# Designing an antibody Fv against YhbS

The target is YhbS, a predicted N-acetyltransferase from Halobacteriales, possibly represented here by one domain.

Target sequence: MTVRPATPDEHLSVMRIVNAAMLETDASEVKERIEEETVLVAEEENRILGTAVLDPRDSGTHIDAIAVLRARRGQGIGRELVETARERLGRLTAEFDPKVRPFYESLGFDIESVEDREERLLGTLEREH

Starting Fv, numbered sequentially along each chain: VH: EVQLQQSGPVLVKPGASVKISCKASGYEYGLPYLHWVRQSNGKSLEWIGRIVDVWDTISYKHNFKDKASLTVDKSSSTAYMELHSLTSEDSAVYYCARQRLDYWGQGTTLTVSS VL: QAVVTQESALTTSPGETVTLTCRSSTGFVTTDGIANWVQEKPDHLFTGLIAGTTNRNPGVPARFSGSLIGDKAALTITGAQTEDEAIYFCALRRFRYAVFGGGTKLTVL

All structures and binding effects here are computed predictions, not experimental measurements.

## Round 1: VH Y27->R

Problem: What's the predicted binding verdict on VH Y27->R?

Solution: Indifferent, with no real change. In CDR-H1, tyrosine only grazes target D58, and arginine only grazes D58 and S59. Salt bridges appear from VH R100 to target E29 and E32, without net benefit. The starting design remains the incumbent, the best so far.

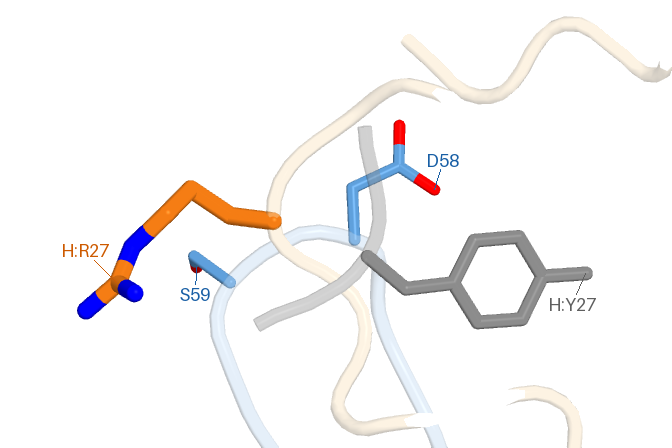
VH Y27->R near target D58 and S59, with the old side chain gray, the new one orange and target residues blue. These views use one predicted model apiece and draw its polar contacts as dashes; only those that persist from model to model count as bonds in the text.

## Round 2: VH Y33->K

Problem: How would VH Y33->K change modelled engagement with the target?

Solution: It weakens engagement. This CDR-H1 tyrosine packs against target E37 and T38 and hydrogen-bonds to the E37 backbone. Lysine keeps only a hydrogen bond, now to the E36 backbone. Positive charge apparently cannot replace the ring, even beside acidic residues.

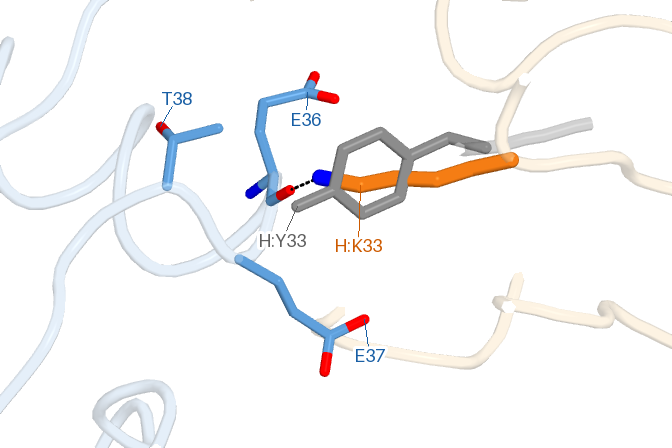
VH Y33->K with target E36, E37 and T38.

## Round 3: VH Y33->V

Problem: Is VH Y33->V predicted to improve, impair or maintain binding?

Solution: It likely impairs binding. Valine just brushes target E36, giving up the tyrosine's packing and hydrogen bond, and VH D56 loses its salt bridge to target R88. A short hydrophobic side chain seems unable to span the gap, so tyrosine stays.

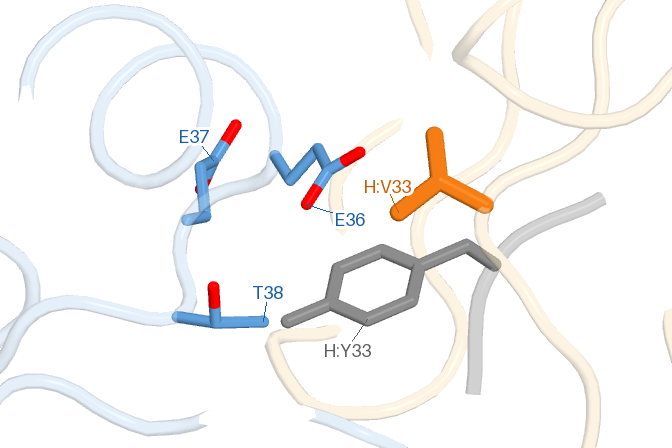
VH Y33->V with target E36, E37 and T38.

## Round 4: VH V54->T

Problem: Which way does predicted binding move with VH V54->T?

Solution: Downward. In CDR-H2, threonine retains valine's backbone hydrogen bond and packing with target R88, but not its contact with L89. VH D56 also loses its R88 salt bridge, and VH W55 leaves target T84. The two side chains are similar in shape, suggesting that the hydroxyl is unwelcome.

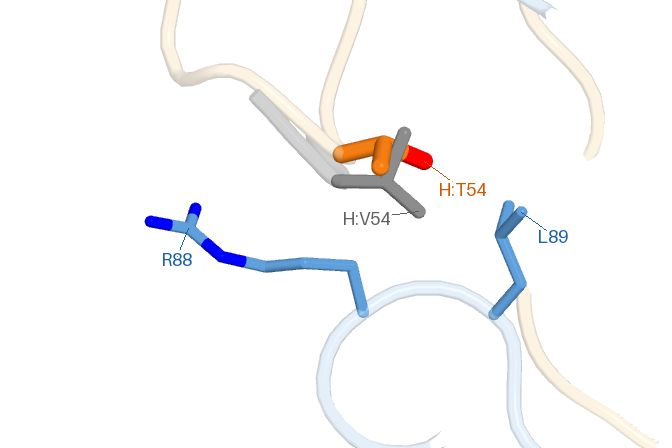
VH V54->T with target R88 and L89.

## Round 5: VL F95->E

Problem: With VL F95->E, would you expect a stronger or weaker binder?

Solution: Neither, as predicted binding is comparable. This CDR-L3 phenylalanine rests against target P8, E35 and E37, whereas glutamate keeps only the backbone hydrogen bond to E35. New contacts from VH V52 and T57 to target E37 may compensate. The incumbent stands.

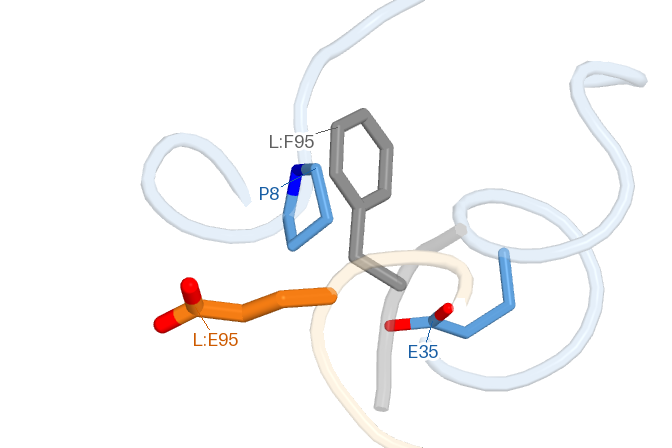
VL F95->E near target P8 and E35, with the old binder laid onto the new pose.

## Round 6: VH E28->Y/W55->H/R100->K

Problem: Does VH E28->Y/W55->H/R100->K compromise predicted binding relative to the incumbent?

Solution: Yes, severely, and the variant cannot be placed reliably on the target. In the incumbent, VH E28 pairs backbones with target D58, VH W55 lies against target P5, L40, T84 and R88, and VH R100 forms a salt bridge with target E36. All three CDRs of VH change together, so this round cannot assign blame.

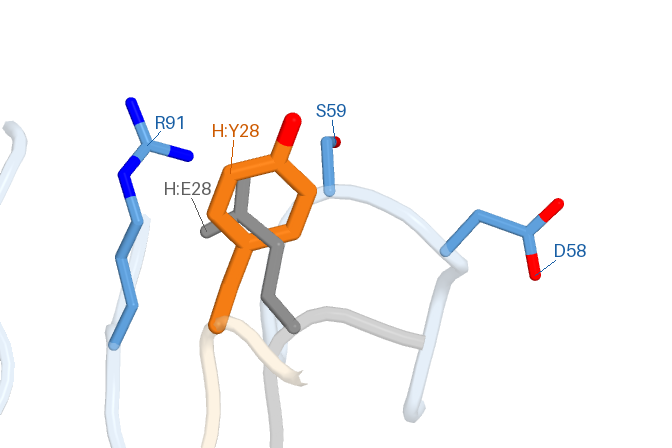
VH E28->Y, one of this round's mutations, with target D58, S59 and R91.

## Round 7: VH W55->L

Problem: What's the computed binding verdict on VH W55->L?

Solution: Strongly unfavorable, with no trustworthy bound structure. The CDR-H2 tryptophan covers target strand residues P5 and L40 and helix residues T84 and R88, while hydrogen-bonding to the E37 backbone. Leucine is hydrophobic too, but presumably lacks the breadth to cover this patch.

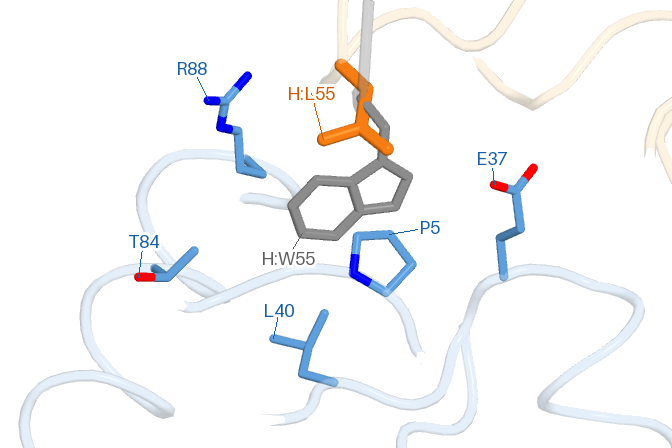
VH W55->L laid onto the earlier design's pose, with target P5, E37, L40, T84 and R88.

## Round 8: VH W55->E

Problem: How would VH W55->E change predicted engagement?

Solution: It weakens engagement greatly, again leaving the pose uncertain. Glutamate could in principle pair with target R88, but it removes the large ring and would bring charge toward nonpolar P5 and L40. Tryptophan stays and appears to be an anchor.

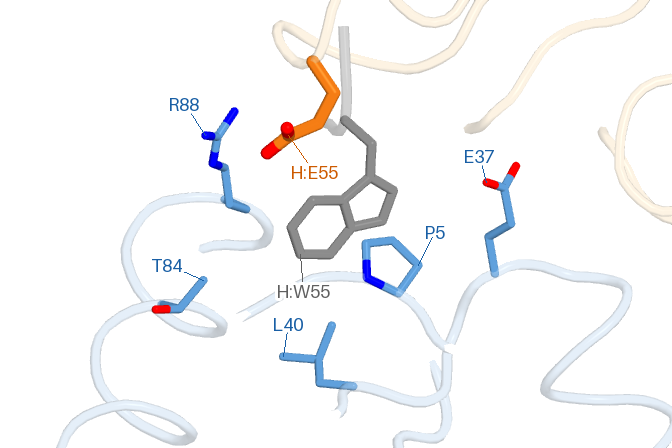
VH W55->E laid onto the earlier design's pose, with target P5, E37, L40, T84 and R88.

## Round 9: VH V54->A

Problem: Should we expect VH V54->A to improve, impair or maintain binding?

Solution: It likely improves binding, and the variant becomes the incumbent. Alanine keeps the backbone hydrogen bond and packing with target R88. Like threonine, it lets go of L89, so that loss alone cannot explain round 4. The contacts do not account for the gain, though a small nonpolar residue may sit more easily against this helix.

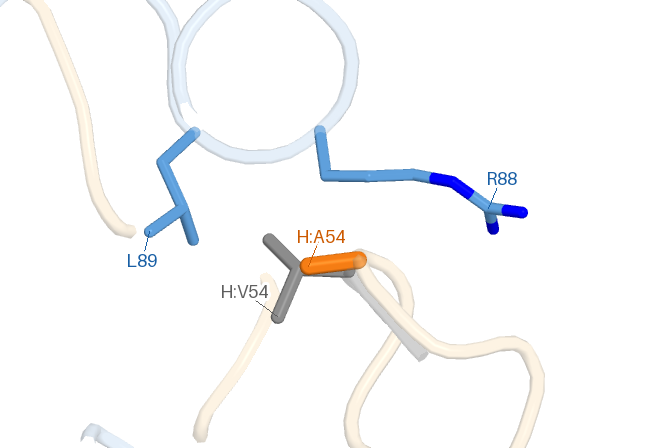
VH V54->A with target R88 and L89.

## Round 10: VL I34->F

Problem: In which direction does VL I34->F shift modelled binding?

Solution: Upward, giving a new incumbent. In CDR-L1, isoleucine touches target E32 and E35, and phenylalanine extends that contact to K31. Charged side chains have nonpolar stems, and a broad ring probably covers more of them along this helix. VH R50 also gains a hydrogen bond to the target E36 backbone.

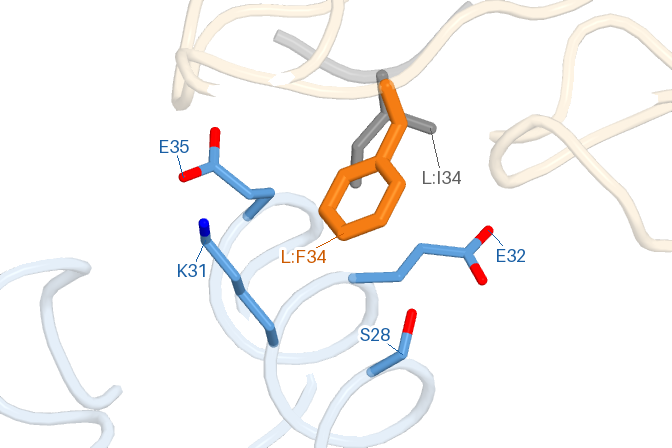
VL I34->F with target S28, K31, E32 and E35.

## Round 11: VH L31->A

Problem: Would VH L31->A make the predicted binder stronger or weaker?

Solution: Neither, so the incumbent is unchanged. This CDR-H1 leucine has no consistent target contact. Alanine settles against target L89, but VH R100 loses its salt bridge to target E36, and the effects may cancel.

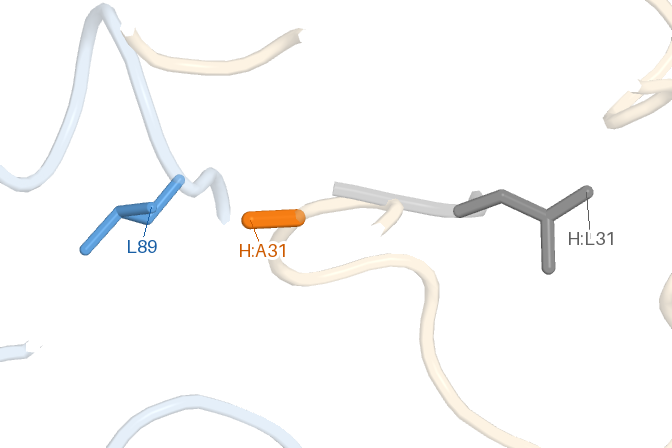
VH L31->A near target L89, with the old binder laid onto the new pose.

## Round 12: VH Y33->I

Problem: Does VH Y33->I compromise computed binding?

Solution: Yes, it does. The incumbent's tyrosine reaches target E37, T38 and L89 and hydrogen-bonds to the E37 backbone, whereas isoleucine packs only against E36. VH R50 and Q99 lose their hydrogen bonds to the target E36 backbone. As with lysine and valine, the missing ring and hydroxyl are the likely cause.

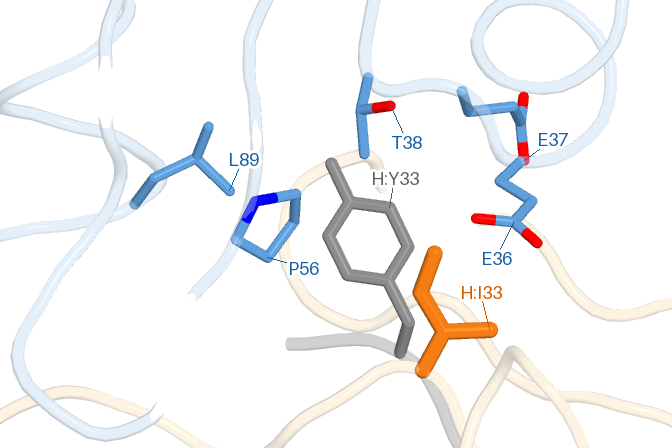
VH Y33->I with target E36, E37, T38, P56 and L89.

## Round 13: VH E28->D/VH R100->H/VL F34->L

Problem: What's the predicted verdict on VH E28->D/VH R100->H/VL F34->L?

Solution: Strongly unfavorable, with much weaker binding. VH D28 preserves the backbone pairing with target D58 and adds contacts with S59 and R127. In CDR-H3, however, histidine gives up arginine's salt bridge to target E36, and VL L34 touches E32 but no longer K31 or E35. These losses plausibly weaken the hold on the acidic helix, though no mutation is tested alone.

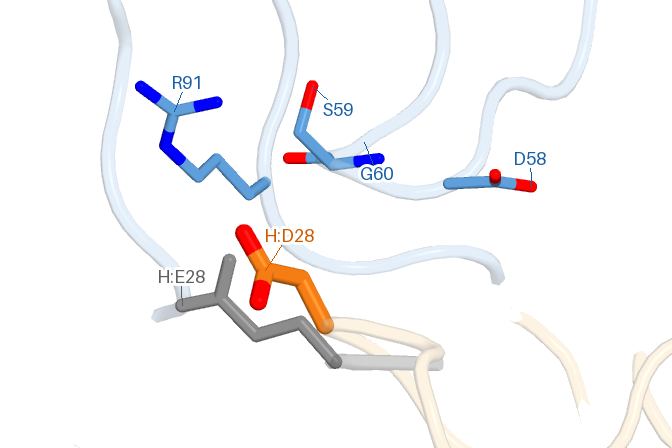
VH E28->D, one of this round's mutations, with target D58, S59, G60 and R91.

## Round 14: VH L31->A/VH P32->F/VL R94->A

Problem: How would VH L31->A/VH P32->F/VL R94->A change modelled engagement?

Solution: It strengthens engagement, and all three mutations enter the incumbent. VH position 32 trades proline's contact with target L89 for phenylalanine packing on strand residues P56 and R57. VH Y33 shifts from target E37 and T38 to pack and hydrogen-bond with E36. VH A31 touches the target only lightly, and VL position 94 skims target E35 before and after.

VH L31->A alone makes no real predicted difference. The new ring is a plausible contributor, but its effect cannot be separated from the accompanying mutations.

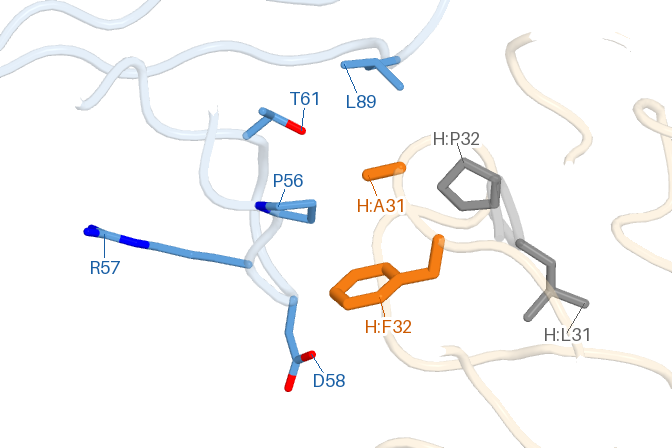
VH P32->F/L31->A with target P56, R57, D58, T61 and L89.

## Round 15: VH F32->V/VH A54->S/VL F95->Y

Problem: Is VH F32->V/VH A54->S/VL F95->Y predicted to improve, impair or maintain binding?

Solution: It likely impairs binding. VH V32 loses the packing on target P56 and R57. VH S54 keeps its target R88 contacts but, as with threonine, the neighboring VH D56 salt bridge disappears. VL Y95 packs as phenylalanine does, yet lacks the backbone hydrogen bond to target E35. Any of these could contribute, and none is kept.

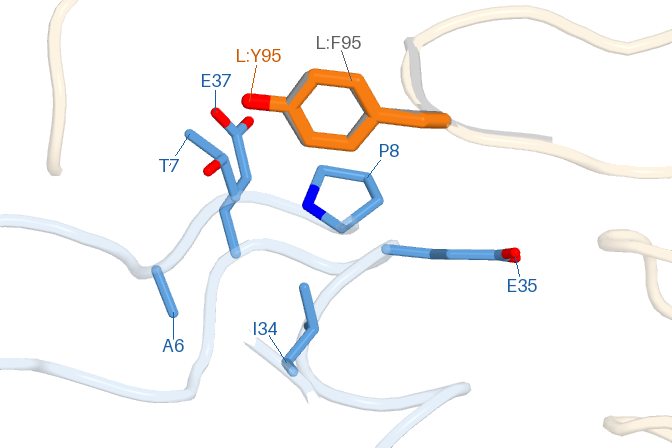
VL F95->Y, one of this round's mutations, with target P8, I34, E35 and E37.

## Round 16: VL R96->K

Problem: Which way does computed binding go with VL R96->K?

Solution: Downward. This CDR-L3 arginine forms a salt bridge with target E37, while lysine makes no lasting contact. The VH F32 packing and VH D56 salt bridge also vanish. Charge is conserved, so arginine's reach and forked hydrogen-bonding group probably matter. Arginine stays.

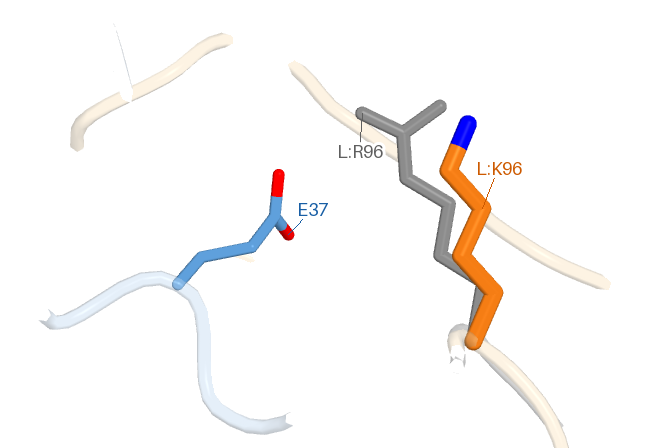
VL R96->K with target E37.

## Round 17: VL F95->V

Problem: Would you predict a stronger or weaker binder from VL F95->V?

Solution: Weaker, so the incumbent holds. Valine keeps the backbone hydrogen bond to target E35 but loses the packing on P8, E35 and E37. Glutamate loses the same packing without a predicted penalty in round 5, so that is not the whole explanation. In this later design VH F32 also leaves target P56 and R57, which may account for the difference.

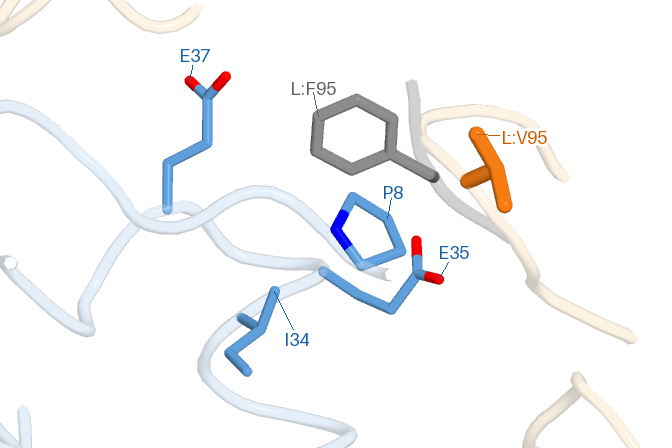
VL F95->V with target P8, I34, E35 and E37.

## The final design

The best design comes from round 14 and carries VH L31->A/P32->F/V54->A and VL I34->F/R94->A. It is predicted to bind far better than the starting Fv, with a confidently modelled interface.

Final sequence: VH: EVQLQQSGPVLVKPGASVKISCKASGYEYGAFYLHWVRQSNGKSLEWIGRIVDAWDTISYKHNFKDKASLTVDKSSSTAYMELHSLTSEDSAVYYCARQRLDYWGQGTTLTVSS VL: QAVVTQESALTTSPGETVTLTCRSSTGFVTTDGFANWVQEKPDHLFTGLIAGTTNRNPGVPARFSGSLIGDKAALTITGAQTEDEAIYFCALRAFRYAVFGGGTKLTVL

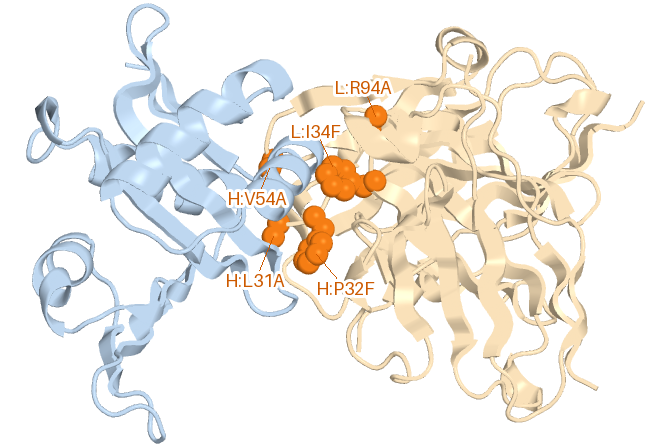
The whole final complex, with the target pale blue, the binder pale orange and side chains that differ from the start as orange spheres.

## What this target wants

The predictions favor aromatic side chains at the main packing sites. The clearest is VH W55, over target P5, L40, T84 and R88. VH Y33 suits the stretch around target E36 and E37, and VL F34 covers target K31, E32 and E35. VH F32, against target P56 and R57, is supported only in combination, and the evidence for VL F95 is mixed. VH 54 favors small, nonpolar alanine beside target R88.

Complementary charges surround this packing in the final model. VH R50 and VL R96 pair with target E37, VL R93 with target E36, and VH R98 with target D58. VH D56 meets target R88, while VH E28 meets target R127 and pairs backbones with D58. Of these, only VL R96 is tested alone.

The predictions argue against shrinking VH W55, replacing VH Y33 with an aliphatic residue or lysine, placing a hydroxyl at VH 54, or exchanging VL R96 for lysine. Although the surface is acidic, they favor well-placed rings and salt bridges over simply adding positive charge.